Residue-by-residue changes in a 72-residue minibinder against a PRELI/MSF1 domain protein

The target is a PRELI/MSF1 domain-containing protein from a yeast of the CUG clade, possibly just one domain of it: MVQFIEHSHLYNHDFSTASLAYLNRYPNPYAKHVKSSDTLEHCIDEDGRLRTTRLVVKTGRLPQFIKPFLGTSLDSWIIEKSVIDPKGKILLSYTANVDHRKLLKVEEYLKYSCEDGINTLVESKVKFSSNFVGLKQKIEQWSHNRFLSNISNSREGLKFVMNRLKERGGLWYRERDTSSLL
The minibinder at the start, before any change: MKKLEEEIEKARKIKDPEERLKAAAKAVKEYGDAEEKRKRFSYVYLAAFAAGLSFEEAKKLLKEYGLDKYFK

Structure prediction before any mutation:
Amino acid sequence: MVQFIEHSHLYNHDFSTASLAYLNRYPNPYAKHVKSSDTLEHCIDEDGRLRTTRLVVKTGRLPQFIKPFLGTSLDSWIIEKSVIDPKGKILLSYTANVDHRKLLKVEEYLKYSCEDGINTLVESKVKFSSNFVGLKQKIEQWSHNRFLSNISNSREGLKFVMNRLKERGGLWYRERDTSSLL
Amino acid sequence: MKKLEEEIEKARKIKDPEERLKAAAKAVKEYGDAEEKRKRFSYVYLAAFAAGLSFEEAKKLLKEYGLDKYFK
């Protein structure tokens, strides 16, 4: 079984602000399910592209119907590989779960671009795949419902970080605040 | 690490974007340990474009503040 879901959104922030916000999007008040983010690679290549690989741990993001197969763990481990080309104003990111792949594979292909120098277009393609017999209908329903509920939170979280970076003159964002009301 | 945070907060108050970035880069150079520099060089690099610097100007900035060792 393979399913694709595509969406896009235009942010009213330039590429530099949007790309920096992407790299520093955790923590934010809309992403409380992210437990950790560990950087495995972070360098500038020969062409001036910033390459980043991170291992992200998220809790509570697995479909309920697969919990009996997983024991007590509710976490999912996600690899994120991104490339930012500030000269071309393009960001490409690939994320995939690295655990539970016999049951469900969730991959995201993400592109940031800026053609007008003012606004940043974010395009997302999410691929759901599973070889597990008898789960096709449940995976389709779960992926549809999860996708709709997650888009708004993801967009609000990224918008929050972009606005905060703008307010701080482009300087870094503080660590997660336990007093967050969001 | 506390001194670095203090200098970053001082830099944030600077009105001119390029001077603000230079002050932050100087703070990282002077008060950042090796691990902190590894985490923050990309912030200086990308923030340079947000402040209106060209690619060559961003490279020069990283070199001036000892953050260019993260180029491959």

Everything below, structures and binding outcomes alike, is computed, and none of it has been measured.

The site on the target has three parts. One is a strand, T39 to D45, whose I44 pairs backbone to backbone with the binder's C-terminal tail (Y70 and K72). The second is a loop, G169 to R174, with W172 at its center and the positive R168 and R174 nearby. The third is a greasy patch of L20, L50 and I84, edged by P86 and K87. The binder's helix 3 (roughly positions 35 to 50) crosses the middle, with F41, Y43, Y45 and L46 touching the target. Helices 1 and 2 lie over the 168 to 172 stretch.

The first mutant combines E to D at position 9, A to L at 11, R to W at 12 and F to M at 71. In the parent, E9 forms a salt bridge with target R168, R12 lies against that same arginine despite the like charge, A11 just reaches L171, and F71 covers I44. Once this variant is considered, binding is expected to stay about level with the parent, so the parent stays. D9 keeps the salt bridge and also reaches R174, W12 still covers R168, and M71 still covers I44. The likely reason for the tie is that the replacements preserve most of the old contacts.

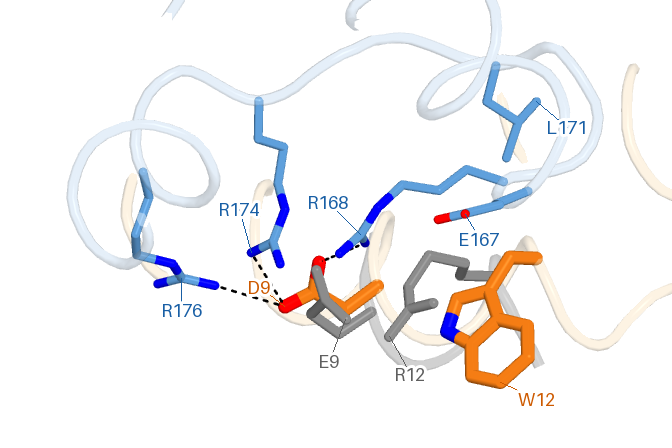
Close-up of R12W and E9D near target residues R168, L171 and R174, with old side chains in gray, new ones in orange and the target's residues in blue. Here and below, any dashes link polar atoms that lie close in one sampled model; a bond that most other predictions lack is treated as absent in the text.

Next come A to V at position 47, F to L at 55 and K to D at 60. A47 grazes target G170, F55 sits on G48 and K87, and K60 has no steady contact. This triple mutant will presumably show much weaker predicted binding than the parent, which is kept. The model finds no bound arrangement it can trust, so there are no new contacts to read, and none of the three changes can be singled out.

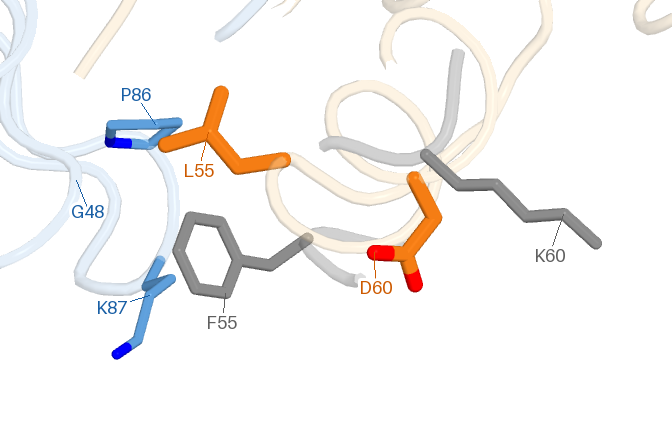
F55L and K60D laid onto the earlier design's pose, near target residues G48, P86 and K87.

The third mutant has K to P at position 39, Y to R at 43, A to M at 47 and F to Y at 49. Y43 is the busiest residue here: it touches target L20, L165 and the 170 to 172 loop, and its side chain hydrogen-bonds to that loop's backbone. K39 brushes H42, A47 brushes G170, and F49 rests on P86. Were the binder to take on all four, the predicted result would be a large loss of binding, and the parent stands. Again no reliable pose emerges. A charged arginine is probably a poor substitute for tyrosine beside L20 and L165, though the other three changes could share the blame.

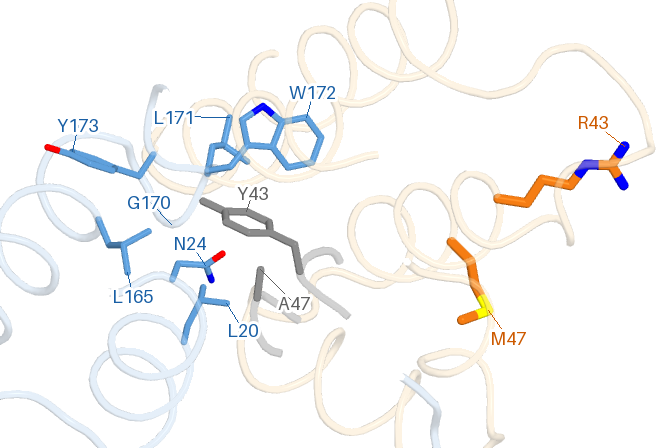
Y43R and A47M laid onto the earlier design's pose, near target residues L20, L165, L171 and W172.

Now a single change, F to Y at position 41. F41 packs against target H42, C43, I44 and L50. Once this variant is considered, binding is expected to fall far below the parent, which stays in place. The model gives no dependable pose. The only chemical difference is one added hydroxyl, so the likely problem is a polar group placed among mostly greasy neighbors.

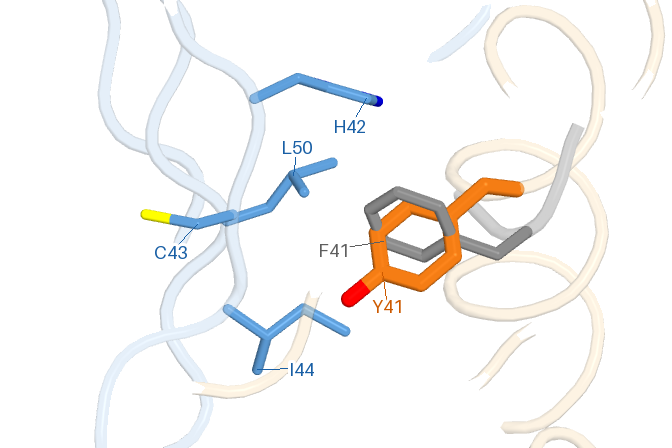
Close-up of F41Y near target residues H42, C43, I44 and L50.

The next mutant carries V to M at position 28, F to L at 49, Y to F at 70 and K to V at 72. V28 touches target W172 and F49 touches P86. Y70 and K72 both pair with the backbone of I44, and K72 adds a salt bridge to E41. This variant will presumably show much weaker predicted binding than the parent, so nothing is carried forward. No trustworthy pose is available. Valine cannot keep the salt bridge to E41, which may contribute, but the four changes are not separated.

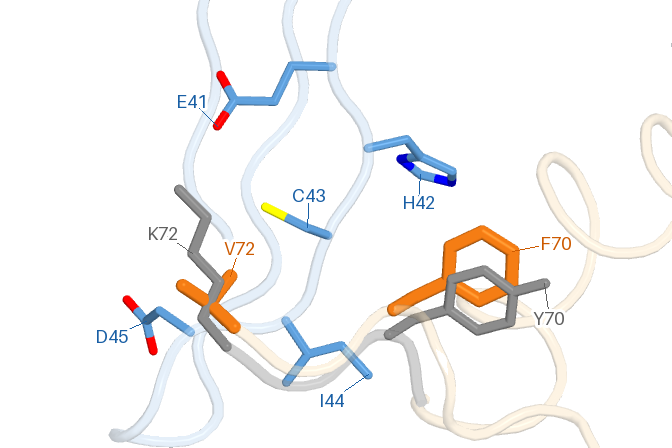
Close-up of K72V and Y70F near target residues E41, C43 and I44.

Another set of four: R to K at position 40, S to D at 42, Y to L at 43 and F to Y at 71. R40 lies on target W172, S42 hydrogen-bonds to H42, Y43 holds the 170 to 172 loop, and F71 covers I44. Were the binder to take on this set, a large loss of binding is the expected result, and the parent is unchanged. The model settles on no clear pose. Leucine at 43 is greasy enough for L20 but cannot form tyrosine's side-chain hydrogen bonds, a plausible part of the loss.

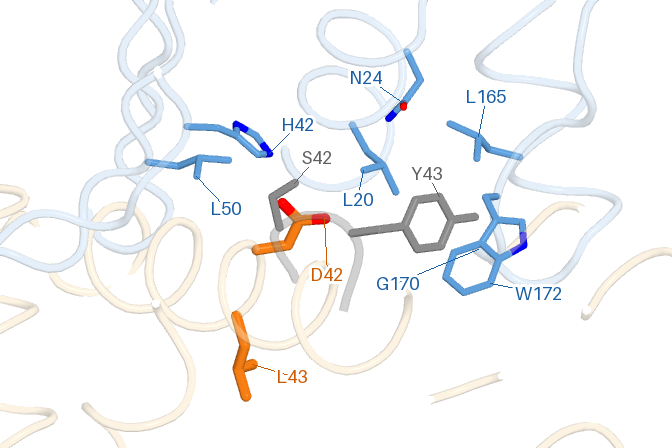
Y43L and S42D laid onto the earlier design's pose, near target residues L20, H42, L50 and W172.

F to R at position 49 is tried alone. F49 rests on target P86. Once this variant is considered, binding is expected to stay about level with the parent, which is retained. R49 still lies on P86, while the binder shifts: R20 lets go of G169, R12 leaves R168, and L21 reaches I79. Arginine's long carbon chain can probably cover a proline much as phenylalanine does.

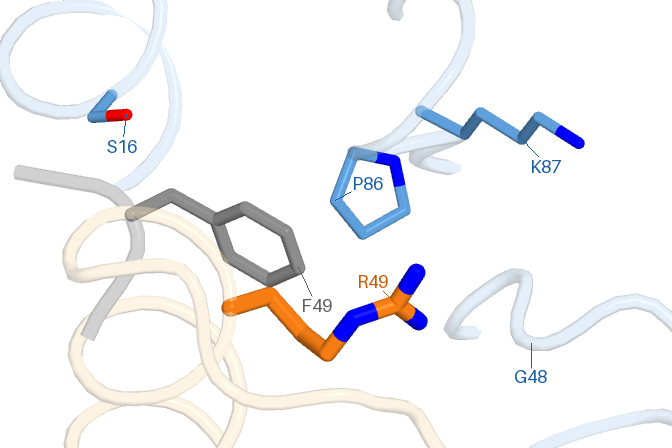
Close-up of F49R near target residues S16, G48, P86 and K87.

Another single change is L to F at position 53, in the loop between helices 3 and 4. L53 has no steady contact with the target. This variant will presumably show stronger predicted binding than the parent, and it becomes the new parent. F53 makes no steady contact either. The one gain is binder Y45 touching target G48, so the contacts do not really explain the improvement.

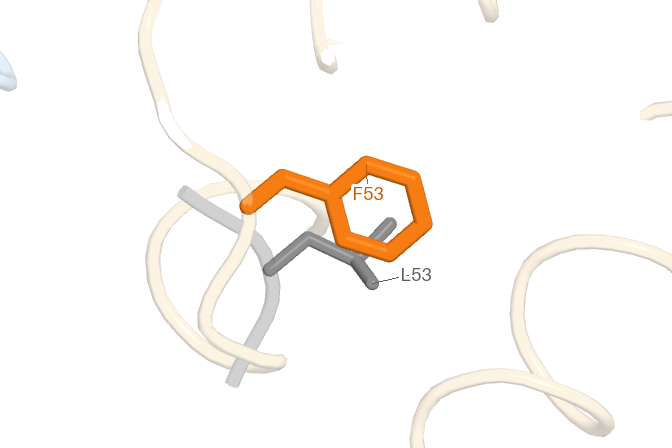
Close-up of L53F, with no target residue close enough to be drawn.

On this new parent, A to V at position 47 is tried alone. A47 now only grazes target S16. Were the binder to take it on, the result would be a large predicted loss of binding, so the parent keeps alanine. V47 does gain contact with W172 and Y173, but the pose shifts, R20 loses G169 and V28 loses W172. The bulkier side chain may be pushing the binder off its earlier footing.

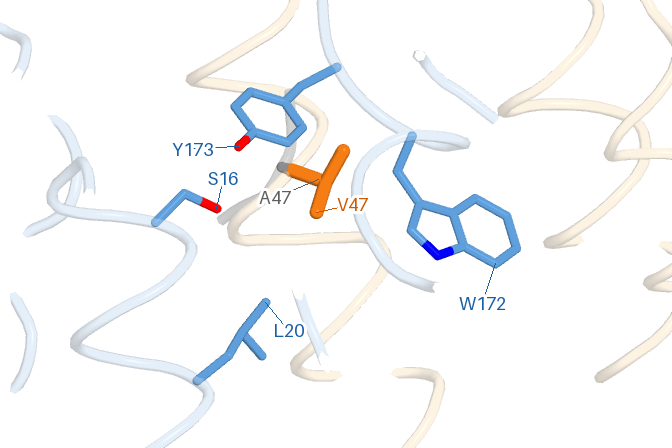
Close-up of A47V near target residues S16, L20, W172 and Y173.

Y to D at position 70 is next, also alone. Y70 pairs with target I44 through its backbone. Once this variant is considered, binding is expected to drop far below the parent, which stays. No dependable pose results. Aspartate has a backbone too, so the lost pairing alone does not explain the result; swapping a large aromatic ring for a small negative charge is the likelier cause.

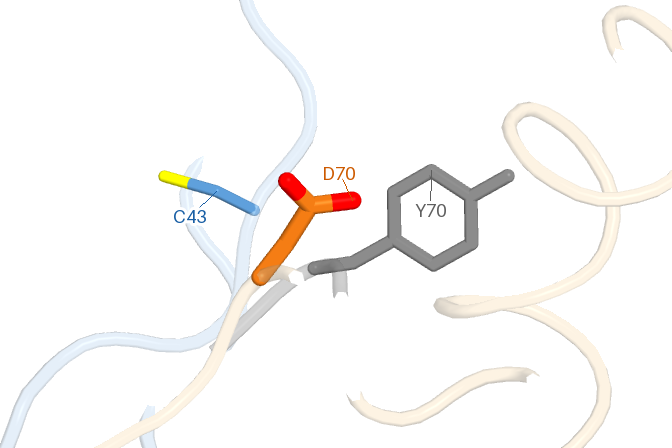
Y70D laid onto the earlier design's pose, near target residue C43.

The following mutant joins R to L at position 40, A to V at 47, F to R at 49 and F to L at 55. R40 lies on target W172 with its charge close to R174, A47 grazes S16, F49 sits on P86, and F55 sits on G48 and K87. This variant will presumably show stronger predicted binding than the parent, and all four changes are carried forward. V47 now touches W172, R49 stays on P86, L55 stays on G48, and L40 just reaches L171. The pose shifts, and R38 gains a hydrogen bond to N24. Removing the like charge near R174 may help, but the credit belongs to the set.

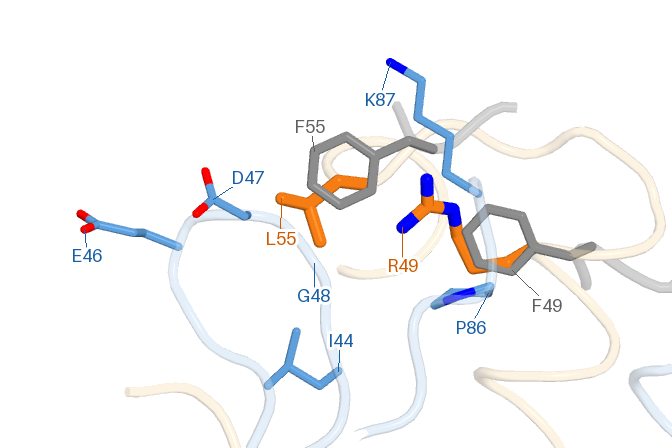
Close-up of F55L and F49R near target residues I44, G48, P86 and K87.

Next, four positions go back to their starting residues: L to R at position 40, R to F at 49, F to L at 53 and L to F at 55. That leaves the starting design with V47 as its only change. In the parent, L40 brushes target L171, R49 covers P86, F53 now touches W172, R174 and R176, and L55 covers G48. Were the binder to take on these changes, the result would be a large predicted loss of binding, and the parent holds. No clear pose appears. V47 seems to need suitable neighbors, though which ones is not resolved.

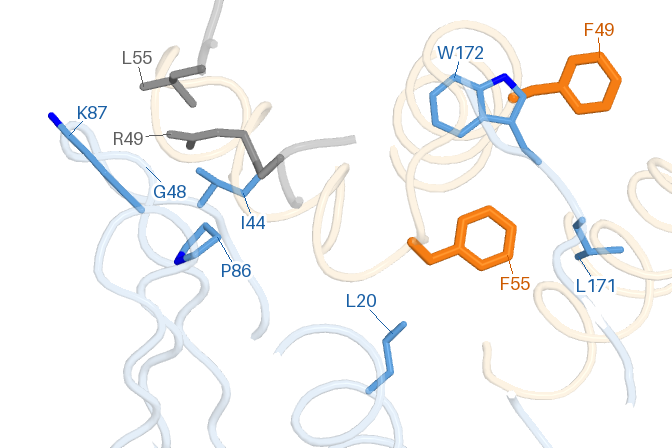
R49F and L55F laid onto the earlier design's pose, near target residues G48, P86, K87 and W172.

The next mutant has P to E at position 17, E to V at 35, F to Y at 41 and K to L at 72. P17 touches target Y173, E35 hydrogen-bonds to T39, F41 packs on H42 and I44, and K72 lies on C43 and I44 while pairing with I44's backbone. Once this variant is considered, binding is expected to fall far below the parent, which is kept. There is no reliable pose to inspect. F to Y at 41 was predicted to be very costly alone on the starting design, so it may weigh here too, alongside its three partners.

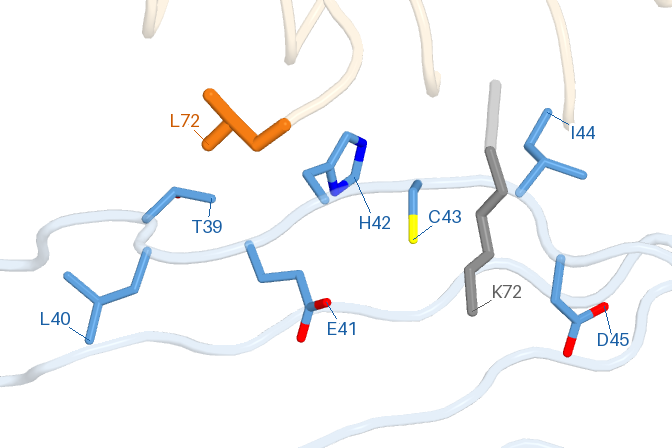
K72L laid onto the earlier design's pose, near target residues T39, E41, C43 and I44.

R to N at position 38, E to D at 57, F to Q at 71 and K to R at 72 are combined next. R38 hydrogen-bonds to target N24 and lies on T39 and H42, E57 grazes R176, F71 covers I44, and K72 pairs with I44. This variant will presumably show weaker predicted binding than the parent, which remains. N38 bonds to H42 but loses N24, Q71 bonds to the backbone of I44, and R72 pairs with H42 instead. Y70 loses its pairing with I44 and Y45 leaves P86. Asparagine is probably too short to reach N24, though the shifted tail may matter as much.

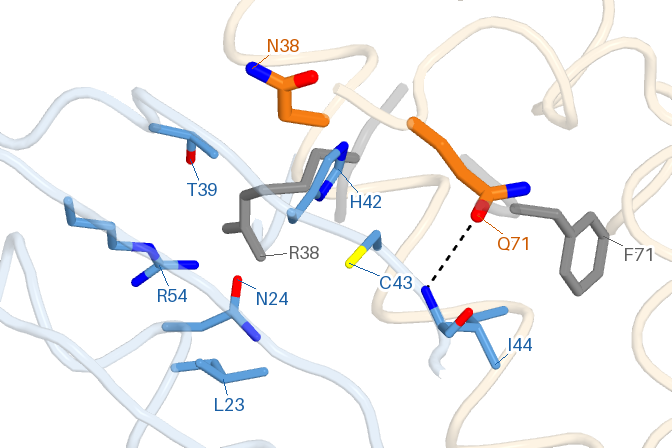
Close-up of R38N and F71Q near target residues N24, H42, C43 and I44.

Y to A at position 43, R to K at 49 and E to I at 57 follow. Y43 touches target L20, G170 and L171 and hydrogen-bonds to the backbone of L171 and W172; R49 covers P86; E57 grazes R176. Were the binder to take on all three, a large loss of binding would be the expected result, and the parent stays. The model offers no dependable pose. Alanine removes both the ring and the hydroxyl at 43, a likely but unisolated cause.

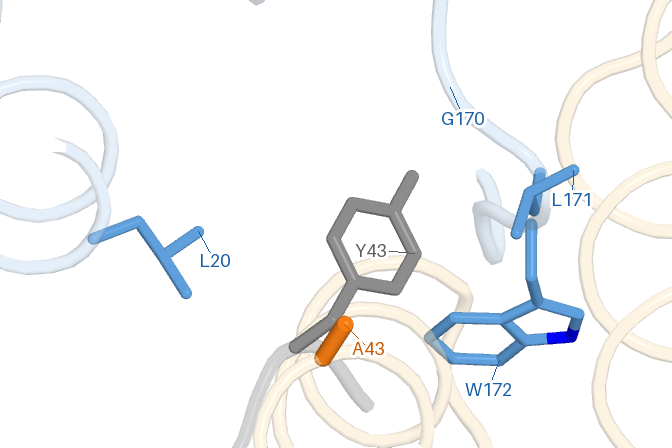
Y43A laid onto the earlier design's pose, near target residues L20, G170, L171 and W172.

Now E to K at position 9, E to A at 36 and Y to L at 65. E9 holds a salt bridge with target R168; the other two have no steady contact. Once this variant is considered, binding is expected to increase relative to the parent, and the three changes are carried forward. None of the new residues steadily touches the target, and the salt bridge is gone. R20 gains a hydrogen bond to the backbone of W172, but the contacts leave most of the gain unexplained.

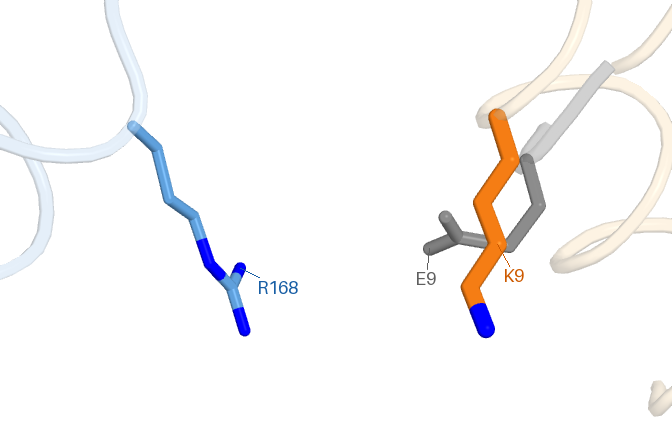
Close-up of E9K near target residue R168.

Another mutant has R to Y at position 20, L to M at 21, R to K at 38 and S to D at 42. R20 hydrogen-bonds to the backbone of target L171 and W172, L21 packs on W172, R38 bonds to N24, and S42 only grazes its neighbors. This variant will presumably show weaker predicted binding than the parent, which stands. Y20 now lies on L182, M21 loses steady contact, K38 keeps T39 and H42 but not N24, and D42 bonds to H42. The loss of R20's hydrogen bonds to the loop is a reasonable suspect among four changes.

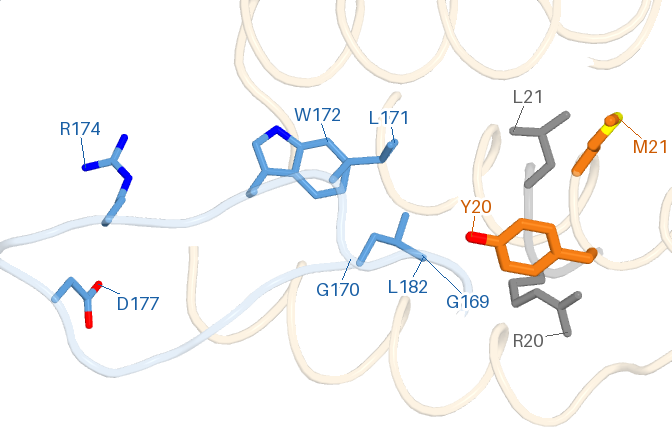
Close-up of R20Y and L21M near target residues L171, W172, R174 and L182.

The overall best is therefore the mutant with K9, A36 and L65 added to L40, V47, R49, F53 and L55, predicted to bind far better than the starting design: MKKLEEEIKKARKIKDPEERLKAAAKAVKEYGDAEAKRKLFSYVYLVARAAGFSLEEAKKLLKELGLDKYFK

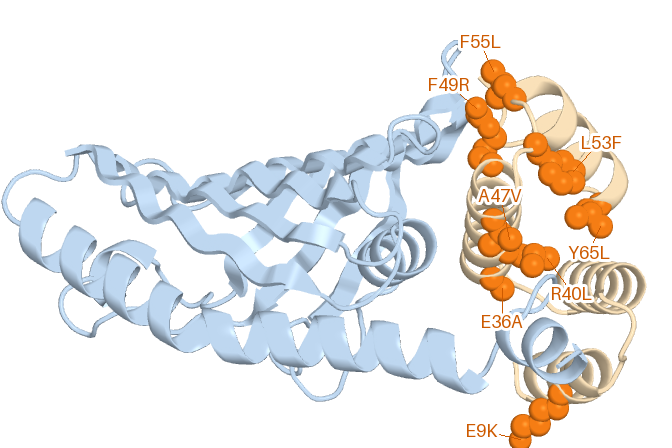
The whole final complex, with the target in pale blue, the binder in pale orange and the side chains that differ from the start as orange spheres.

So what does this target want from a binder, as far as the predictions go? They favor phenylalanine at position 41, a greasy ring without a hydroxyl against target H42 and I44; this is among the clearest lessons, since tyrosine was tested there alone. They favor tyrosine at 43, which combines a ring for L20 with hydrogen bonds to the 171 to 172 backbone. Arginine, leucine and alanine there all appeared in losing sets, though never alone.

Position 70 is best left as tyrosine: aspartate alone was very costly, and phenylalanine was tried only in a losing group. The predictions favor keeping the tail paired with I44 and treating 71 and 72 with caution: methionine at 71 held level within a group, while every other change at either position sat in a losing set. Arginine at 20 and 38 suits the loop backbone and N24, with the doubt that their replacements came in mixed sets.

Over P86, position 49 accepts phenylalanine or arginine. Phenylalanine at 53 is favored on its own evidence, and in the final model it touches W172. Valine at 47 is favored only in the right company, which in the successful set meant leucine at 40 and 55 and arginine at 49, on top of F53. The salt bridge from position 9 to R168 looks dispensable, though it was lost only alongside two other changes. Above all, the predictions advise against adding polar groups at 41 or charge at 43, and against judging a change at 47 apart from its surroundings.